# Substitutions in a minibinder against NmtR

This site on NmtR, a bacterial HTH-type transcriptional regulator, poses a problem of mixed chemistry. Its helices display leucine, isoleucine and alanine alongside lysine, glutamate and arginine, so a binder has to cover nonpolar surface while accommodating charges of both signs.

Target sequence: MNNPPRKLQLTDLETLAQAAECLKVLAHPHRLRMLQMLRQGDFTVGELAESCGVASHVASEHLRLMQRCGFLESVKEGRRRYYQITETHLESILECIEARFGVKKVNTPTTRRAPSSP

Starting binder, 72 residues: SNEAIEEVFQEELAWLKEKGVSEEGQELFRQLFEAIAKEILEEAGGKSEEEVIAQLRLLAQVAAAFVFSVDQ

Backbone model:
């Protein structure tokens, strides 16, 4: 009498390699900042670039890398291109990072905080 | 060093255990971490150990967040 084989639910190694490459793309401060912004609203490439202190073409390169990994899709509205998050788990990853490391209200370059009490 | 790399792994694994991630999720993290660490070390030319470990820690934190999100 043979024991039934153990039932495992595994991701194949080729898929894990792809996931690892995409996670390397996420591990960049400018790319994480752009993702945080894209969760909160619609932003132009220029606005994303300004927030990160980089040129617009640098921001575009970051966005295309994330699009290639399936994190974003671009949409044209008139002559402008916008990006939106399409990967559901990416939002959970960002929430995890924010809960673990905290967030700050981003204003002008000065660091002011609104009063915390009601 | 290998000790610093192991410390990064154990820190993130402990966090995953604290969050109640399944044994399957913990194994997924281990596989991702080993792949990530191998690639970072292969690409380390000219970087200090401190820079390599900082990069590894950031990647490990992102990988742990990914594992937590898919373990649900």

Every structure and outcome here is a computed view of the interface, not a laboratory measurement. Each mutant is compared with the parent, the best design so far. Substitutions are always in the binder, and those made together share one outcome.

## E39K/Q61D/A65F

Q: The starting binder has no reliably modelled position on the target, so its contacts are unknown. Say we make E39K in helix 2 and Q61D/A65F in helix 3. Gain, loss, or no real change in predicted binding?

A: Loss. The mutant cannot be placed reliably either, so no contacts explain why.

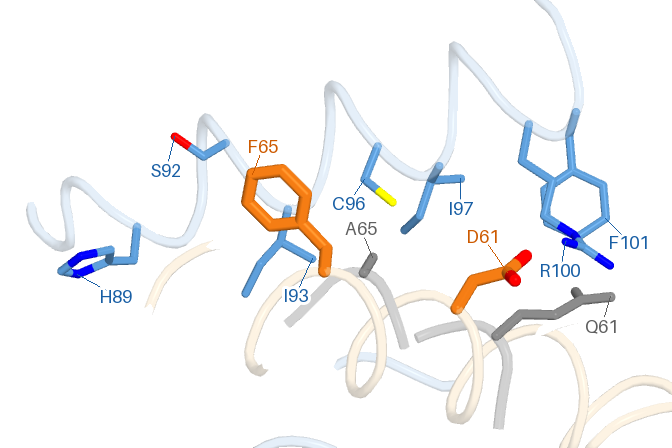
A65F and Q61D near target C96, I97, R100 and F101, with old side chains gray, new ones orange and target residues blue. Only one of the repeated predictions is pictured each time, with dashes for its possible hydrogen bonds; some don't hold up in repeat predictions, and the text doesn't count them.

## L28G/F66W

Q: Briefly: L28G/F66W, in helices 2 and 3, and predicted binding?

A: Impairs it. Glycine may destabilize its helix, or tryptophan may be too bulky, but the docking is too uncertain to tell.

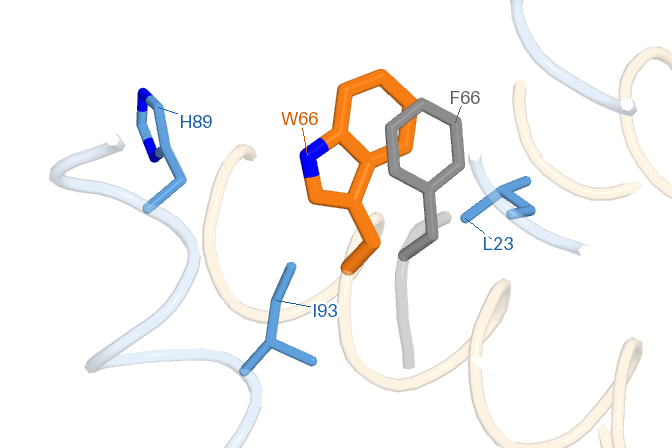
F66W with target L23, H89 and I93.

## E39V/V62R

Q: What does E39V/V62R, removing a charge from helix 2 and adding one to helix 3, do to predicted affinity?

A: Reduces it. Arginine would be costly to bury, though there are no dependable contacts to confirm that explanation.

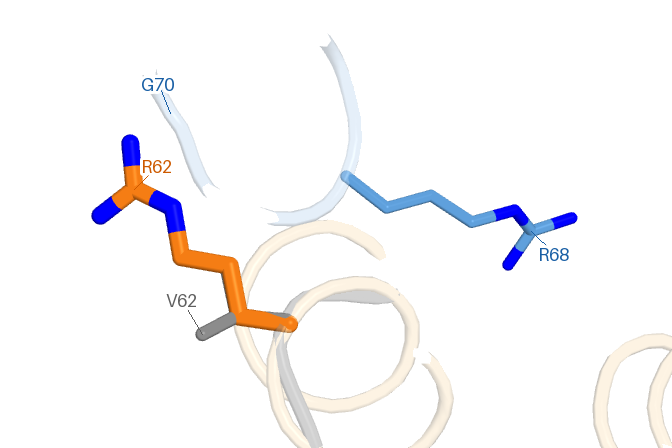
V62R near target R68 and G70, with the old binder laid onto the new pose.

## E12D/L58K

Q: Does E12D/L58K, in helices 1 and 3, strengthen or weaken the modelled complex?

A: Weakens it. An acid shortens and a nonpolar side chain becomes charged, but the unresolved interface leaves the cause open.

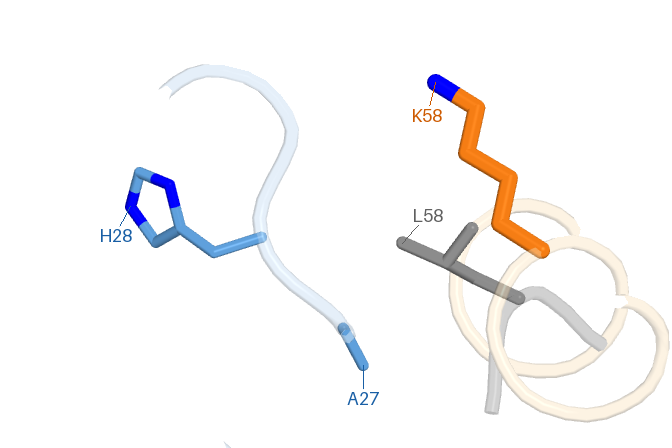
L58K beside target A27 and H28.

## E12Q/S69H

Q: Say we engineer E12Q/S69H into helices 1 and 3. Gain, loss, or no real change in computed binding?

A: Loss. Either the missing charge or the larger histidine could be responsible, and the placement remains too doubtful to choose.

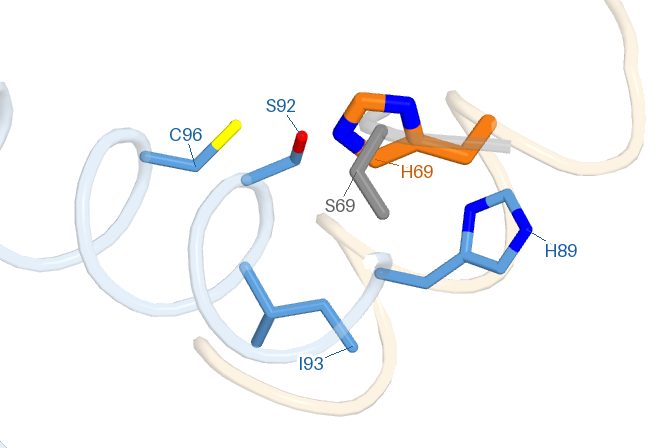
S69H with target H89, S92, I93 and C96.

## Q31M/V62M

Q: Briefly: Q31M/V62M, putting methionine into helices 2 and 3, and expected binding?

A: Impairs it, again without trustworthy contacts to suggest why. The starting binder is still the parent.

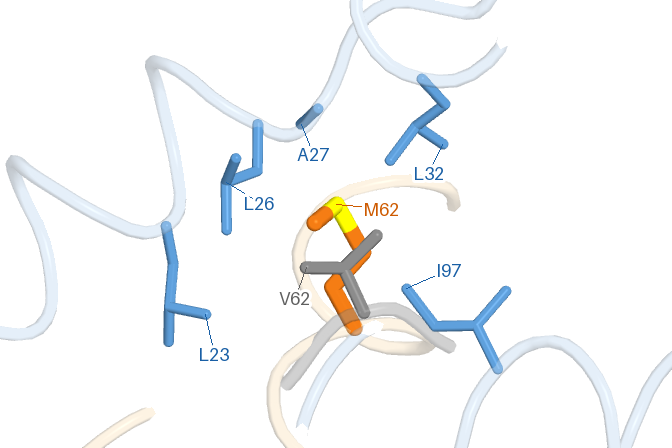
V62M among target L23, L26, A27, L32 and I97.

## Q31Y/L59Y/V70M

Q: What does Q31Y in helix 2, together with L59Y/V70M in helix 3, do to predicted affinity?

A: Raises it, and this mutant becomes the parent. The binder now has a defined position: its Y31 rests against target L16, and its Y59 against target L23, K24 and A27. Binder M70 makes no consistent contact. The tyrosines may help by covering nonpolar surface, but no substitution can be credited alone.

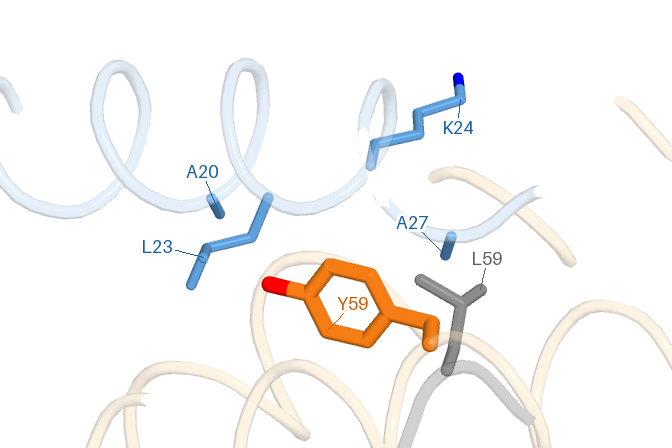
L59Y with target A20, L23, K24 and A27.

## V62D/A64D

Q: In helix 3, binder V62 sits against target L26 and A27, while A64 grazes target R100. Does V62D/A64D strengthen or weaken the modelled complex?

A: Weakens it greatly, and the binder loses its defined position. A likely reason is that aspartate at 62 would have to shed water against nonpolar residues that cannot compensate its charge.

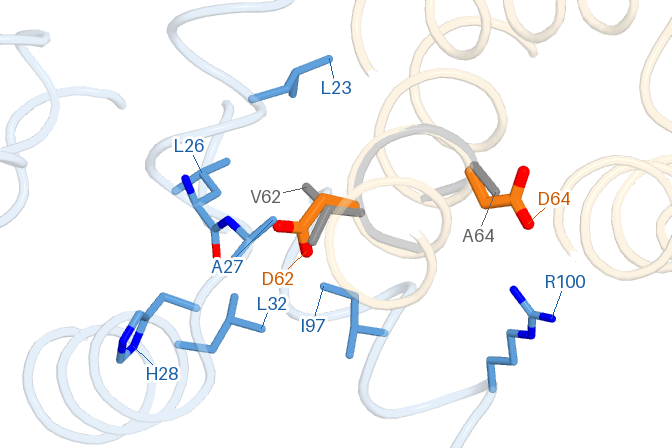
V62D/A64D laid onto the earlier design's pose, near target L26, A27 and R100.

## E24V/E43V/F66L

Q: Binder E24 and E43 are in helix 2, the first brushing target L8 and the second forming a salt bridge with target K24. F66 in helix 3 meets target L23 and I93. Say we make E24V/E43V/F66L. Gain, loss, or no real change in predicted binding?

A: A large loss, with no reliable docking left. Removing the salt bridge, the aromatic packing or both could account for it.

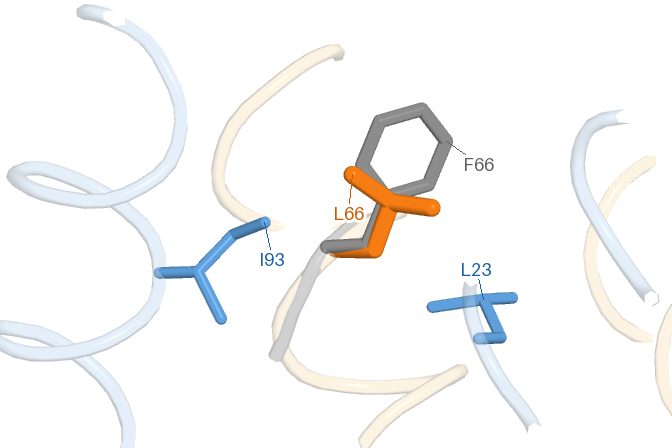
F66L with target L23 and I93.

## A63M/S69Y

Q: In helix 3, binder A63 just reaches target L23, and S69 lies against target S92, hydrogen bonding to its backbone. Briefly: A63M/S69Y and computed binding?

A: Impairs it severely, and the placement becomes uncertain. These small residues may let the helices approach closely, leaving too little room for methionine or tyrosine.

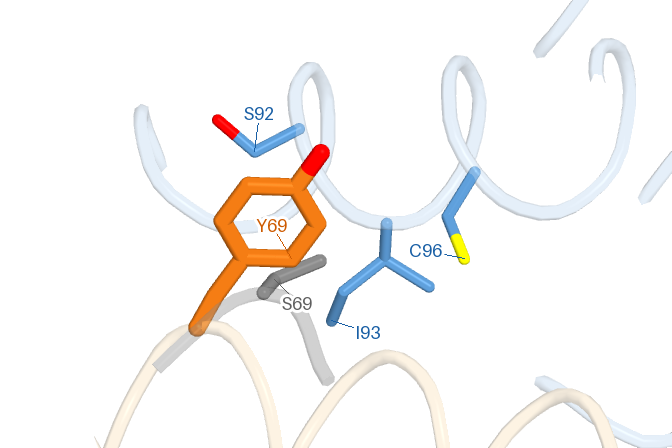
S69Y near target S92, I93 and C96.

## S1G/Y59T

Q: Binder S1, in the terminal loop, has no lasting target contact, while Y59 in helix 3 covers target L23, K24 and A27. What does S1G/Y59T do to predicted affinity?

A: Raises it, and both substitutions pass into the new parent. T59 keeps target K24 and A27 but gives up L23, and G1 remains unengaged. A compact side chain may fit better at 59, although the contacts alone do not explain the gain.

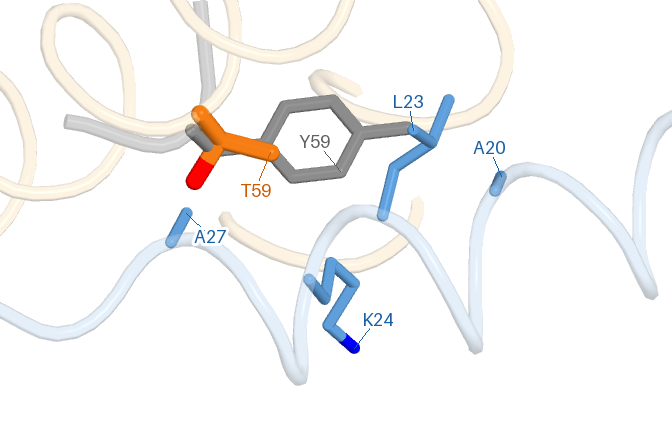
Y59T with target A20, L23, K24 and A27.

## V62A/F66L

Q: From binder helix 3, V62 contacts target L26 and A27, and F66 contacts target L23 and I93. Does V62A/F66L strengthen or weaken the predicted complex?

A: Weakens it greatly, and the binder can no longer be placed with confidence. Both replacements are nonpolar but smaller, which suggests that filling the space matters at one or both positions.

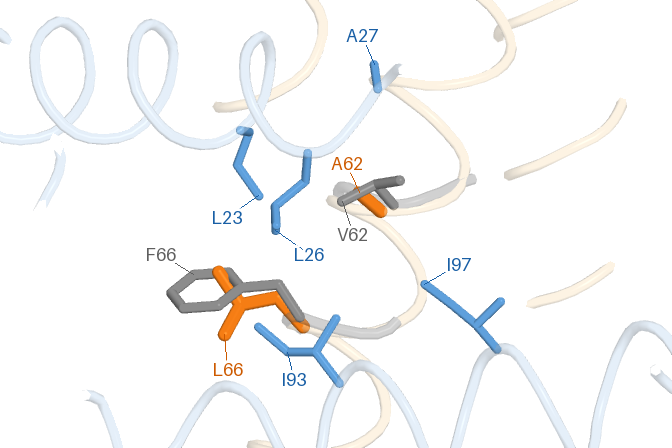
V62A/F66L among target L23, L26, A27, I93 and I97.

## Y31Q/E39Q

Q: In helix 2, binder Y31 leans on target L16. E39 forms a salt bridge with target K24 but also lies near negatively charged target E21. Say we make Y31Q/E39Q. Gain, loss, or no real change in predicted binding?

A: A large gain, making this the parent. The restored Q31 still touches target L16. Q39 lies along target K24 and hydrogen bonds to it and to the backbone of target A17. The neutral amide probably relieves repulsion while adding a hydrogen bond donor, though its effect is not separated from that of Y31Q.

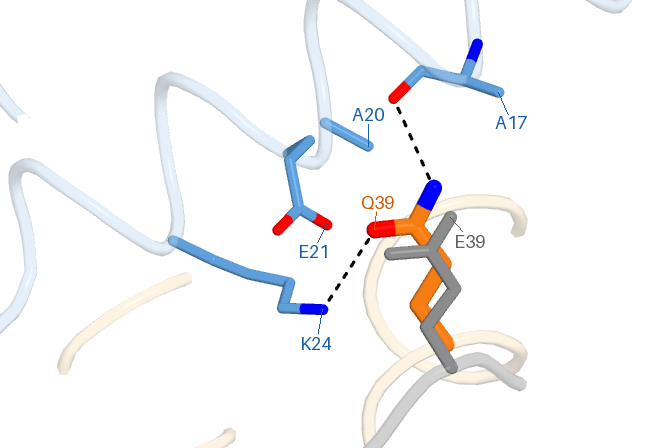
E39Q with target A17, A20, E21 and K24.

## Q39D/L58I

Q: Binder Q39 hydrogen bonds to target A17 and K24, while L58 in helix 3 nestles against target A27, H28 and P29. Briefly: Q39D/L58I and expected binding?

A: Impairs it severely. D39 forms a salt bridge with target K24, but loses the backbone bond and puts negative charge near target E21. I58 retains only target A27. Renewed repulsion and reduced packing plausibly outweigh both the salt bridge and the separation of binder E43 from target E21.

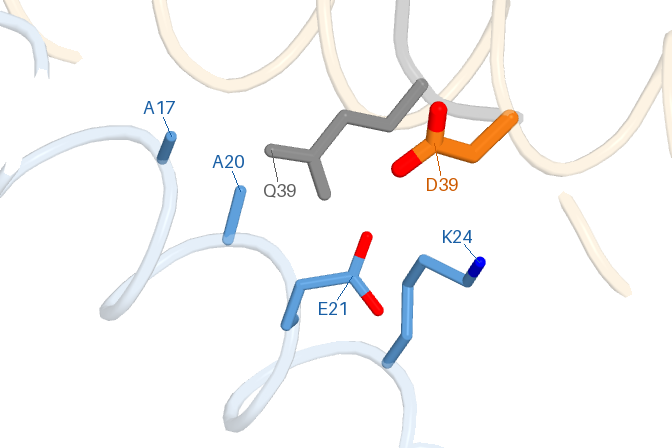
Q39D with target A17, A20, E21 and K24.

## E12L/L58F/F66V

Q: Binder E12 in helix 1 forms a salt bridge with target R100. In helix 3, L58 meets target A27, H28 and P29, and F66 meets target L23 and I93. What does E12L/L58F/F66V do to computed affinity?

A: Reduces it sharply, leaving no dependable binding position. The lost charge pair, crowding at 58 and a gap at 66 are all possible causes.

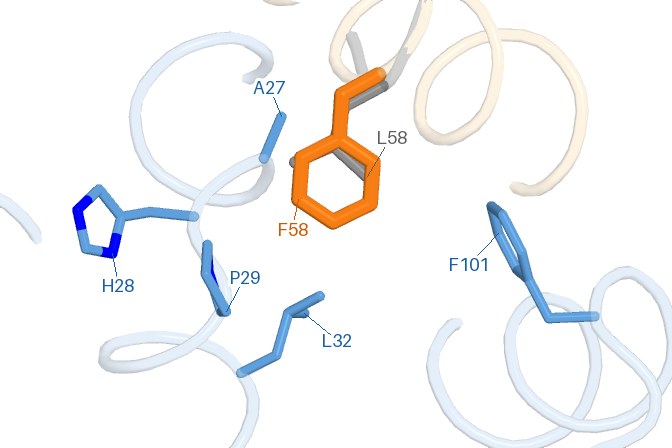
L58F near target A27, H28, P29, L32 and F101.

## Q39N/I40Y

Q: Binder Q39 and I40, neighbors in helix 2, both touch target K24, and Q39 hydrogen bonds to it and to target A17. Does Q39N/I40Y strengthen or weaken the modelled complex?

A: Weakens it. Y40 still contacts target K24, but N39 bonds to target E21 instead, and binder L58 loses target P29. Asparagine may be too short to reach glutamine's partners, or the tyrosine may shift the binder.

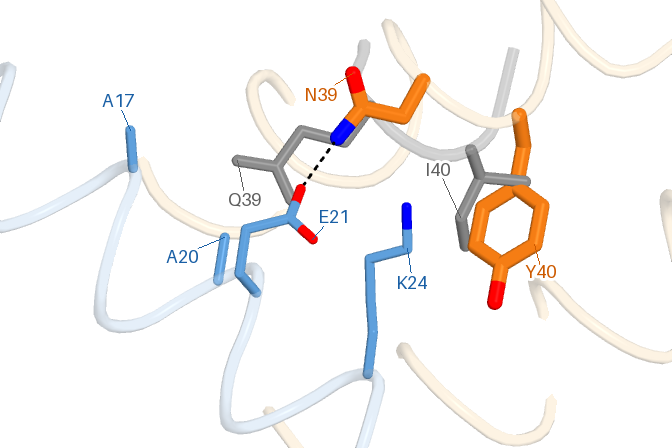
Q39N/I40Y with target A17, A20, E21 and K24.

## A35F/I36M/Q61M

Q: In helix 2, binder A35 skims target L16 and A20, and I36 presses on target A20 and L23. Q61 in helix 3 touches target F101. Say we make A35F/I36M/Q61M. Gain, loss, or no real change in predicted binding?

A: A large loss, despite wider contact. F35 meets target A17 and A20, M36 adds target K24, and M61 adds target R100. However, binder Q39 loses its hydrogen bond and packing with target K24. The larger side chains may displace an interaction worth more than the surface they cover.

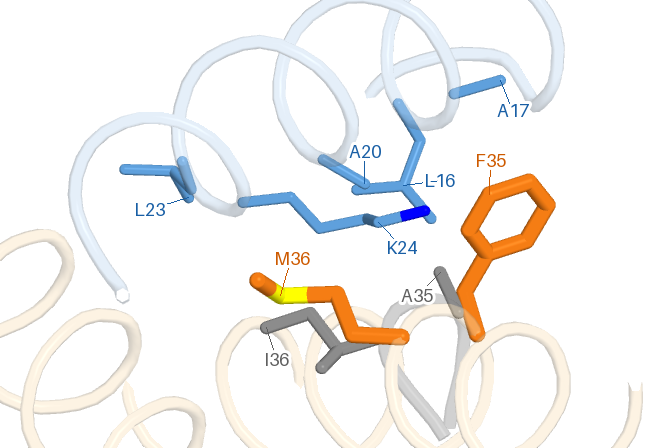
I36M and A35F near target L16, A17, A20, L23 and K24.

## The best design

The Y31Q/E39Q mutant ranks highest, with a confidently modelled interface and far better predicted binding than the start. Because position 31 is back to glutamine, its net substitutions are S1G/E39Q/L59T/V70M.

Final sequence: GNEAIEEVFQEELAWLKEKGVSEEGQELFRQLFEAIAKQILEEAGGKSEEEVIAQLRLTAQVAAAFVFSMDQ

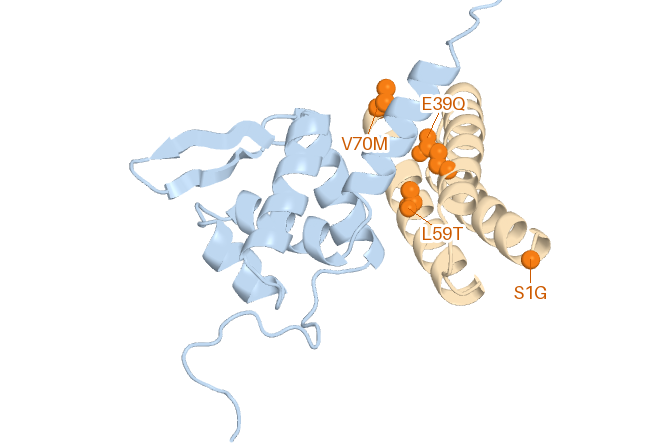
The final complex, with the target pale blue, the binder pale orange and side chains that differ from the start as orange spheres.

## What this target wants

The predictions favor a closely fitted nonpolar face on binder helix 3, though each preference is inferred from combined substitutions. Leucine at 58 suits target A27, H28 and P29, valine at 62 suits target L26 and A27, and phenylalanine at 66 suits target L23 and I93. Around them, binder positions 59, 63, 65 and 69 appear best kept small.

On helix 2, they favor nonpolar L32 and I36 against target L23, and a neutral glutamine at 39, long enough to reach target K24 and the A17 backbone. The best design also pairs glutamates at 12 and 43 with target R100 and K24, respectively, and sets W15 against target C96 and R100.

The predictions disfavor charge at binder 58 or 62, smaller side chains at 62 or 66, an acid at 39 beside target E21, and added bulk that disturbs the hydrogen bonding of binder Q39.